# Fitting a helical minibinder to an HPr domain

The target is an HPr domain-containing protein from the PVC group of bacteria. Its binding site is mostly helical, with a hydrophobic patch bordered by polar and positively charged residues.

Target sequence: MEWVVGAGELSRELKVINEYGIHARPAALIVKEAGRFTADIYLEKDGNKVSCKSIMGLMTVEGFPGSQVRVSALGADAEAALDALEALFAAKFHES

Starting binder, 66 residues in three helices: NSNILKDYEKYKAKREQAGYGPVADRMLAIELQINEGEYKSEEEREELLERLEEAAEEYWELKKQQ

Here is the predicted structure of the unmutated complex.
Amino acid sequence: MEWVVGAGELSRELKVINEYGIHARPAALIVKEAGRFTADIYLEKDGNKVSCKSIMGLMTVEGFPGSQVRVSALGADAEAALDALEALFAAKFHES
Amino acid sequence: NSNILKDYEKYKAKREQAGYGPVADRMLAIELQINEGEYKSEEEREELLERLEEAAEEYWELKKQQ
């Protein structure tokens, strides 16, 4: 196994299902979770791609309720990072 | 760290024009501290994350007044 065919960026389409979307608290929770991983992790909507490790970036994405966003990761722990973020979205960022 | 700095610099002029500068500077400082591992325990990291959230809520409220 001498060839590594270019490590692909992993991605998932996730839906924003909490009442107020990605405001300060969800953004902080995303940063907290993404910071557990060494992968580069991004959130993209409508062509705007921001780091999930930057709360300022996350708050500039208009992640309104009902929005679909793409979350992607590149790195050794990318799959675990995406699993954790998907769980956070599914849990509605622990909000009603 | 360069992604955090790039995002900060990209929007700096807009933040200063709107009066967000001080709270945004505080958010950046806390974020860099977390991401560079400048804490001695998980408890200290959680305290920094909590302070970051508080600053972000202040920033959000200021932005809503636009």
């Amino acid at each position: 196994m001498e060839w590594v065919v270019g490590a692909g960026e992993l991605s998932r389409e996730l839906k924003v299902i909490n009442e107020y979307g990605i405001h300060a608290r969800p953004a902080a929770l995303i940063v907290k979770e993404a910071g557990r991983f060494t992968a580069d992790i991004y959130l993209e909507k409508d062509g705007n791609k921001v780091s999930c490790k930057s709360i300022m970036g996350l708050m500039t994405v208009e992640g309104f309720p009902g929005s679909q966003v793409r979350v992607s990761a590149l790195g050794a722990d990318a799959e675990a990072a995406l699993d954790a973020l998907e769980a956070l979205f599914a849990a509605k960022f622990h909000e009603s | 760290n360069s992604n955090i700095l790039k995002d900060y610099e990209k929007y700096k002029a807009k933040r200063e024009q709107a009066g967000y500068g001080p709270v945004a500077d505080r958010m950046l400082a806390i974020e860099l501290q977390i991401n560079e591992g400048e804490y001695k325990s998980e408890e200290e990291r959680e305290e920094l994350l909590e302070r970051l959230e508080e600053a972000a809520e202040e920033y959000w409220e200021l932005k809503k007044q636009q």

All structures here are models, and every binding effect is predicted from them rather than measured. Each trial makes one or more swaps in the template, meaning the best design so far.

At the start, binder helices 1 and 2 meet the target's Ser54, Ile55 and Met56. Helix 3 runs from target Lys32 past Arg25 and Ala24 to His23 and Met59.

## Around target Ile55 and the neighboring helix

What happens to predicted binding if we introduce E31D? It stays about the same. Binder Glu31, on helix 2, rests against target Ser54 and Ile55 and hydrogen-bonds to the Ile55 backbone. The shorter aspartate keeps that bond and adds one to Ser54, while binder Asn35 reaches target Lys53. Packing against Ile55 is lost, which may cancel the gains. The template is unchanged.

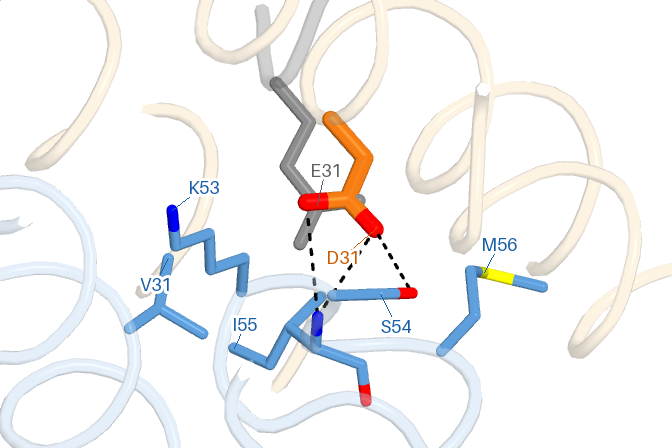
E31D beside target Ser54 and Ile55, with the old side chain gray, the new one orange and target residues blue. Each close-up shows one of several predicted models, with close polar atoms joined by dashes; the text goes by what most predictions agree on, which may be fewer bonds.

Would E31A/E46L be a step backward? Yes, predicted binding worsens. Alanine cannot make binder Glu31's hydrogen bond to the target backbone, and leucine cannot replace binder Glu46's salt bridge with target Lys32. Either loss could matter, but the variant has no reliable modelled pose to check. Neither swap is kept.

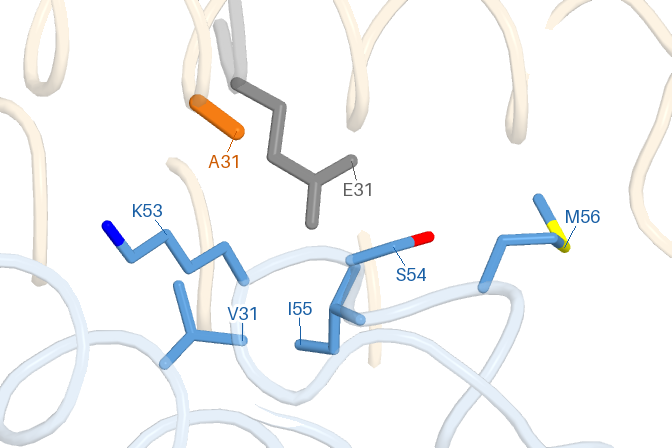
E31A near target Ser54 and Ile55, with the variant overlaid on the template's pose.

Suppose the binder carries L52M/E53Y. What becomes of its binding? It probably weakens. In the template, binder Leu52 leans on target Ile55, and binder Glu53 pairs with target Arg25. Methionine is more flexible than leucine, and tyrosine trades a complementary charge for bulk. The variant's placement is uncertain, so these remain possible causes, and the template stands.

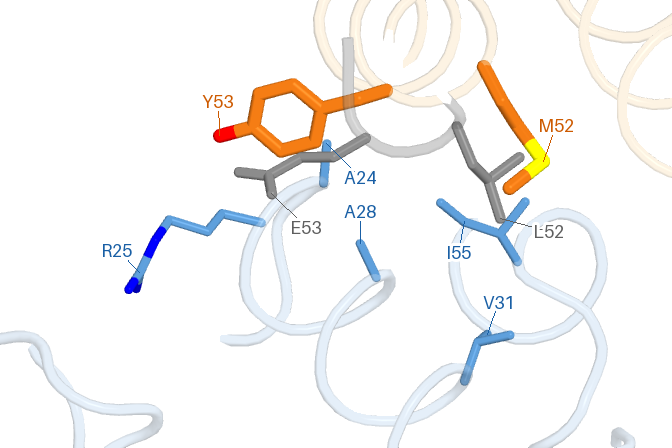
L52M/E53Y with target Arg25, Ala28 and Ile55.

Would E31S/L52I hurt the binder's hold on the target? Yes, it is predicted to. Both binder positions originally touch target Ile55. Serine is uncharged and may be too short to reach that residue's backbone, while isoleucine branches closer to the helix than leucine does. No dependable pose emerges to test either idea, and both swaps are dropped.

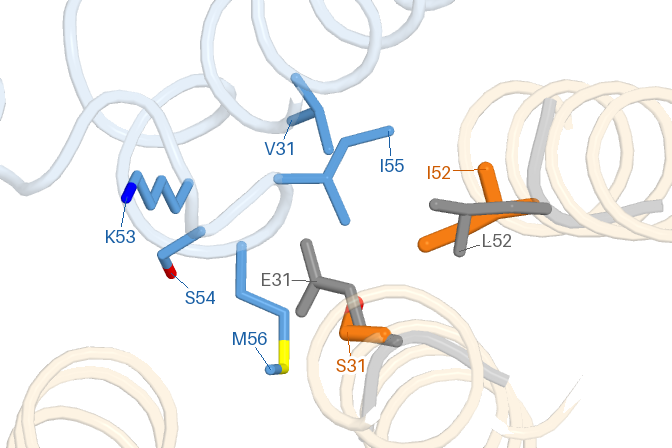
E31S/L52I around target Val31, Ser54 and Ile55.

## The methionine patch and the edges of the site

Does I4Y/M27N improve the computed affinity? No, it drops. Binder Ile4 sits against target Ser54, and binder Met27 against target Met56. Tyrosine may crowd the first spot, and polar asparagine seems a poor partner for methionine. The variant cannot be placed with confidence and is set aside.

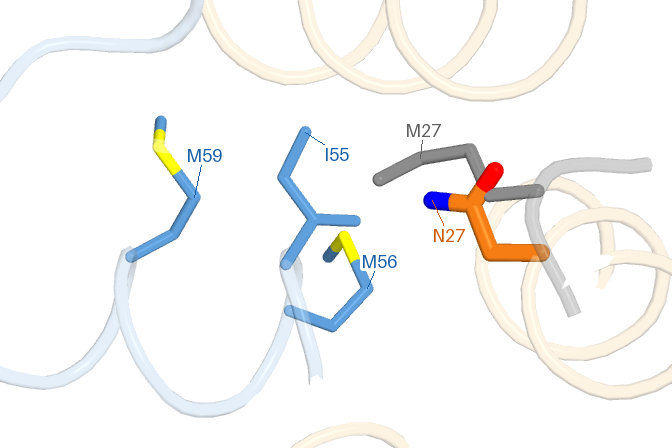
M27N near target Ile55, Met56 and Met59.

True or false: K63L strengthens predicted binding. False; it gets weaker. Binder Lys63 only grazes target Met59 and Thr60, and the leucine variant has no trustworthy pose, so the contacts do not explain the loss. The template keeps lysine.

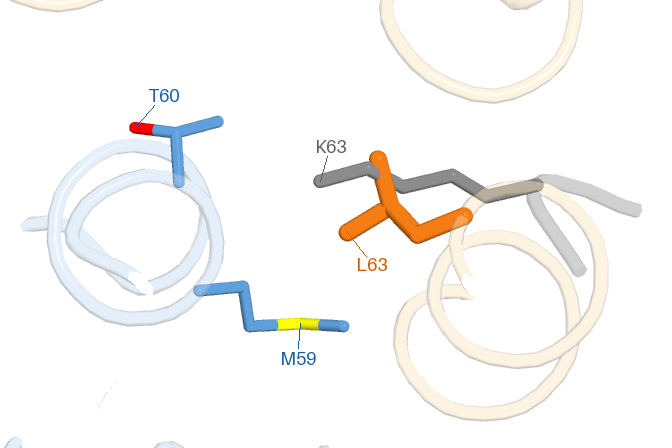
K63L beside target Met59 and Thr60.

If we introduce R45L, what happens to binding? It is predicted to decrease. Binder Arg45 hydrogen-bonds to the backbone of target Lys32, which a leucine side chain cannot do. This swap stands alone, so the loss belongs to position 45, although the uncertain pose leaves the missing bond as only a plausible cause. Arginine stays.

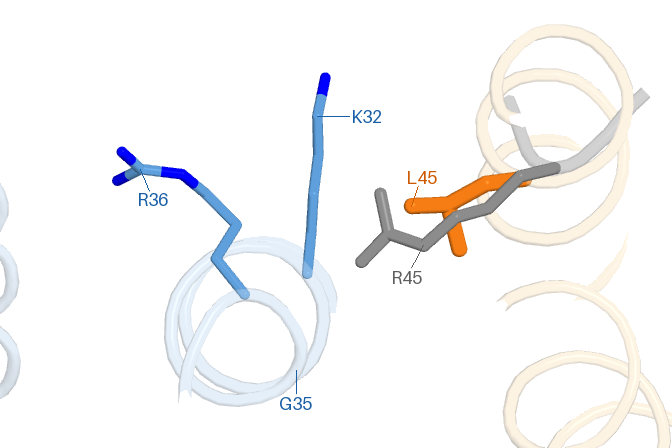
R45L near target Lys32, Gly35 and Arg36, with the variant overlaid on the template's pose.

## Target His23 to Arg25 and the methionine patch

Would D7F/W60D set the binder back? No, it is a large step forward in predicted binding. Binder Asp7 scarcely reaches the target, whereas Phe7 lies against target Met56, Gly57 and Thr60. Binder Trp60 rests on target His23 and Met59; its replacement, Asp60, hydrogen-bonds to His23 and to the backbone of target Ala24 and Arg25. Those two residues begin a helix, where exposed backbone NH groups generally welcome a carboxylate.

The pose also shifts. Binder Met27 and Leu28 gain contact with target Met59 and Met56, respectively, while the losses include binder Glu46's salt bridge with target Lys32. Both swaps make chemical sense, but this trial cannot divide the credit. The pair enters the template.

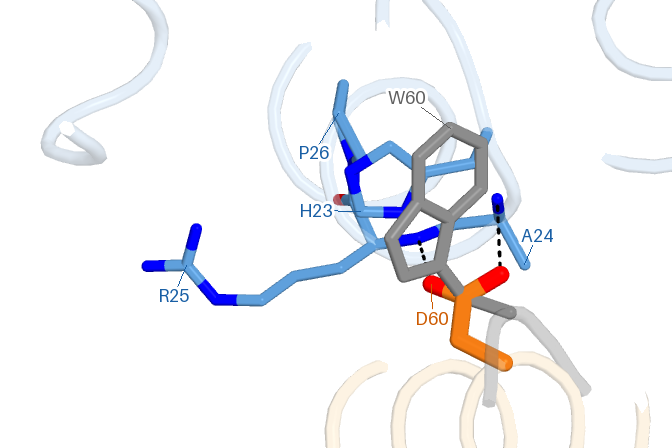
W60D with target His23, Ala24 and Arg25, with the old binder overlaid on the new pose.

Suppose K14L is added. How does binding respond? Probably with little change. Binder Lys14 has no lasting contact with the target, while Leu14 touches target Met56 and Met59. Other binder residues already cover these methionines, which may be why more hydrophobic contact adds so little. The swap is not carried forward.

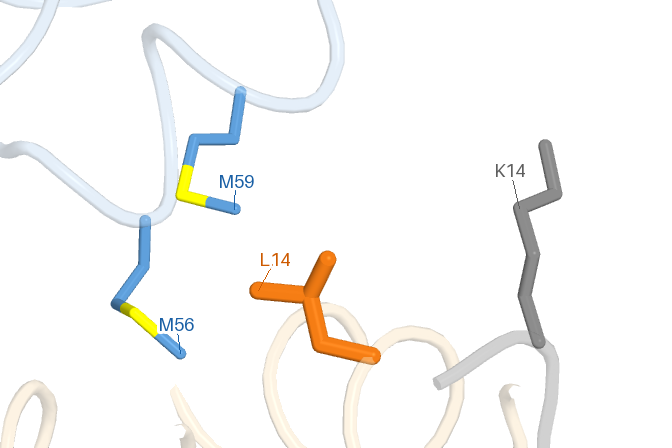
K14L beside target Met56 and Met59, with the old binder overlaid on the new pose.

Would K6E/D60Y hurt how the binder sticks? Yes, it is predicted to hurt badly. Binder position 6 makes no steady contact before or after. Binder Tyr60 touches target Met59 but gives up aspartate's hydrogen bonds to target His23, Ala24 and Arg25, and binder Glu57 loses its salbridge with Arg25. The returning salt bridge to target Lys32 does not compensate. D60Y is the likelier cause, though the charge reversal at position 6 may contribute. The template is retained.

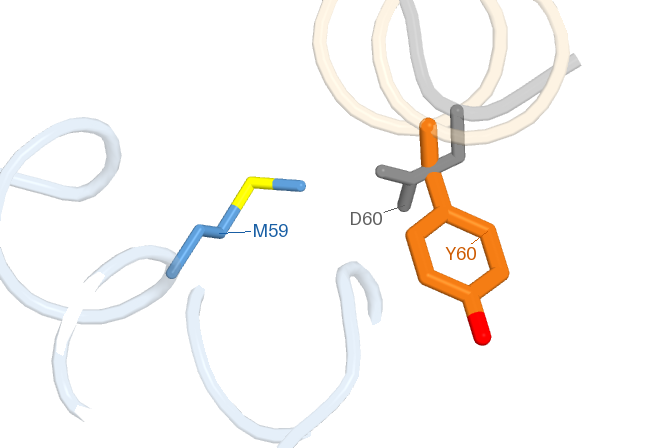
D60Y beside target Met59, with the old binder overlaid on the new pose.

## Along target Ser54 to Gly57

True or false: F7V/E31F strengthens modelled binding. False; it becomes much weaker. In the template, binder Glu31 hydrogen-bonds to target Ser54 and to the backbone of Ile55 and Met56. Phenylalanine could cover these polar groups without satisfying them, while valine offers less surface than binder Phe7. Without a reliable pose, both explanations are inferences. Neither swap is kept.

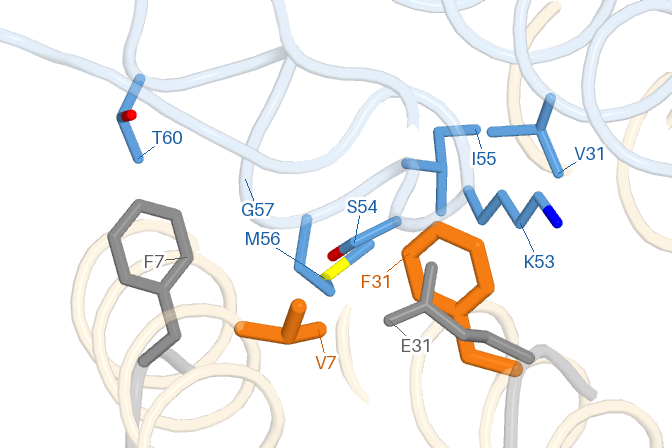
F7V/E31F near target Ser54, Ile55, Met56 and Gly57, with the variant overlaid on the template's pose.

Can F7D/L28I improve affinity? No, predicted affinity falls. Binder Ile28 still touches target Met56, as Leu28 does, but aspartate at binder position 7 loses the ring's contacts with target Met56, Gly57 and Thr60. This suggests that Phe7 contributes, although the second swap prevents a clean test. The template stays as it is.

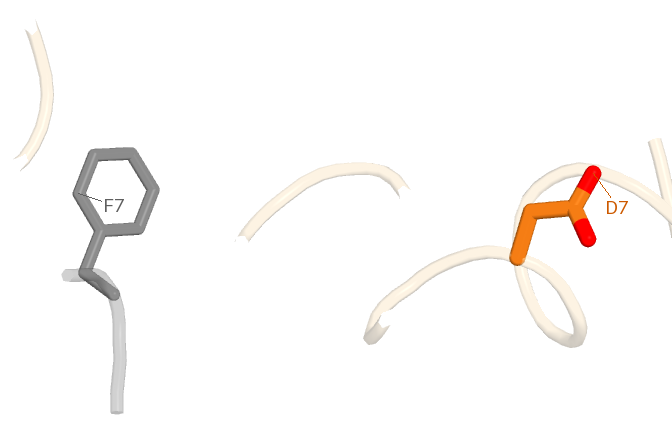
F7D, with the old binder overlaid on the new pose and no target residue near enough to draw.

What happens if we introduce E31D into the current template? Predicted binding increases. Binder Asp31 keeps glutamate's hydrogen bonds to target Ser54 and the Ile55 and Met56 backbone, and it also nestles against Met56. Elsewhere, binder Arg45 settles against target Gly35, and binder Glu53 loses its salt bridge with target Arg25.

The same swap makes little difference in the starting design. The pose shift that accompanies D7F/W60D may leave a spacing better suited to the shorter acid, so a swap can be worth retesting once its surroundings change. E31D joins the template.

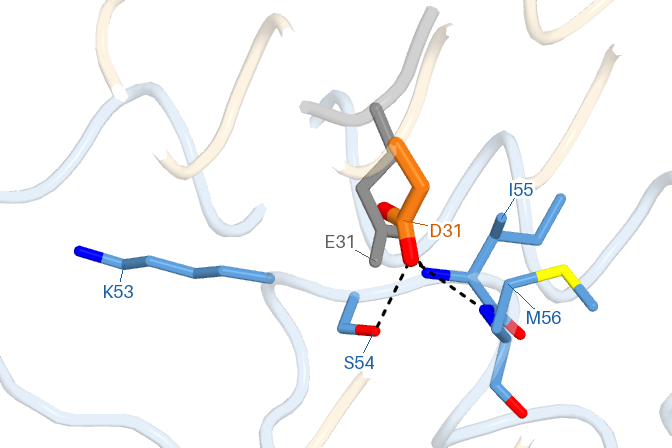
E31D with target Lys53, Ser54, Ile55 and Met56.

Would Y11F/D31L be a step backward? Yes, computed binding worsens sharply. Binder Tyr11 only brushes target Thr60, whereas binder Asp31 is hydrogen-bonded to the target's Ser54 to Met56 segment. Leucine resembles aspartate in shape but cannot accept those bonds. That makes D31L the stronger suspect, though the pose is unresolved and the lost tyrosine hydroxyl could also matter. Both swaps are discarded.

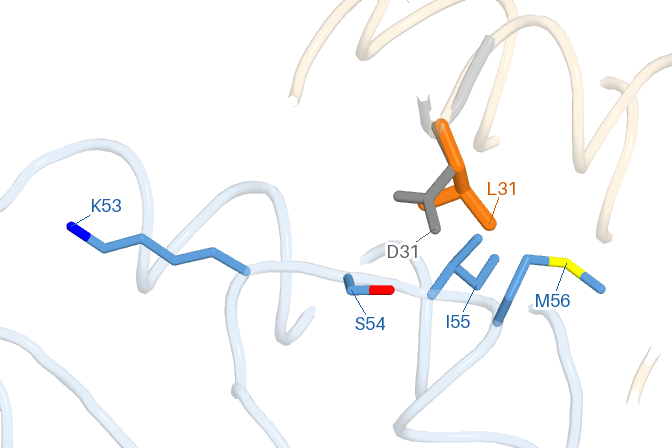
D31L near target Ser54, Ile55 and Met56, with the variant overlaid on the template's pose.

## Between target Ala24, Ile55 and Met59

Suppose we make Y8L/Y59W. What happens to binding? It is predicted to improve greatly. Binder Trp59 touches target Ala24 and Met59, as tyrosine does, and its larger ring may fill that space better. Binder Leu8 gives up Tyr8's contact with target Met56.

Other helix 1 contacts change too: binder Asn3 meets target Ser54 and Gly57, and binder Lys6 hydrogen-bonds to target Asn48, while binder Ile4 and Phe7 leave target Ser54 and Thr60, respectively. Binder Asp31 also loses its bond to the target Met56 backbone. The gain could come from either swap or both, and both enter the template.

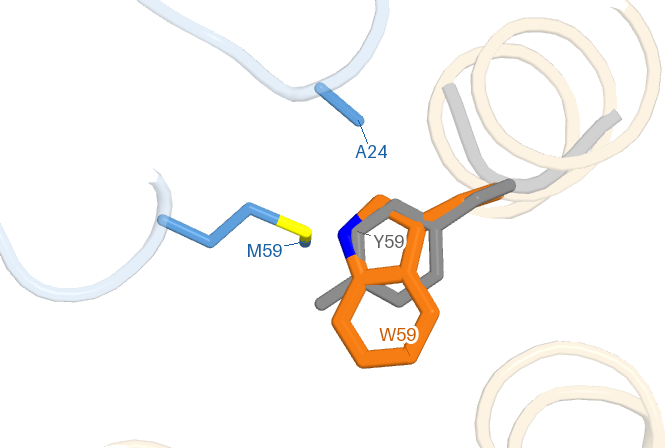
Y59W with target Ala24 and Met59.

Would L52W harm the binder's grip? Yes, the predicted loss is large. Binder Leu52 fits against target Val31 and Ile55. Tryptophan keeps Ile55 and reaches target Ala24, Ala28 and Met59, but binder Asp31 loses its packing against target Ser54 and Ile55, and binder Met27 leaves target Met59. The bulky ring may wedge helix 2 away from the target. Leucine stays.

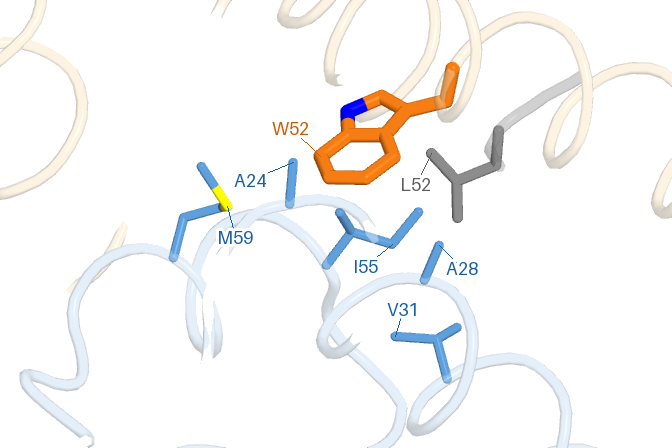
L52W among target Ala24, Ala28, Val31, Ile55 and Met59.

## The whole interface

The best design carries D7F/Y8L/E31D/Y59W/W60D. It is predicted to bind far better than the starting design, and its interface is modelled with confidence.

Final sequence: NSNILKFLEKYKAKREQAGYGPVADRMLAIDLQINEGEYKSEEEREELLERLEEAAEEWDELKKQQ

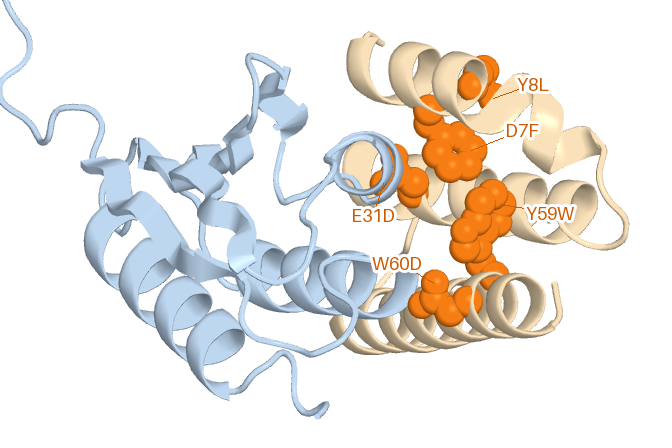
The final complex, with the target pale blue, the binder pale orange and the side chains changed by D7F/Y8L/E31D/Y59W/W60D as orange spheres.

The predictions favor short acidic side chains where the target's helices begin. Binder Asp31 bonds to target Ser54 and the Ile55 backbone, and binder Asp60 to the backbone of target Ala24 and Arg25. Every variant that trades either acid for a hydrophobic or aromatic residue fares worse, although each also carries a second swap.

Around these anchors, the models favor hydrophobic side chains sized to their spaces: binder Phe7, Met27 and Leu28 over the target's Met56 and Met59 patch, binder Trp59 against target Ala24 and Met59, and binder Leu52 against target Val31 and Ile55. At the rim, they favor long polar side chains. Binder Glu53 and Glu57 pair with target Arg25 in the final model, while binder Lys6, Lys10, Tyr11 and Arg45 hydrogen-bond to the target backbone.

The predictions argue against leucine at binder positions 45 and 63 and tryptophan at 52. Above all, they discourage adding hydrophobic bulk where it replaces or disturbs the acidic anchors.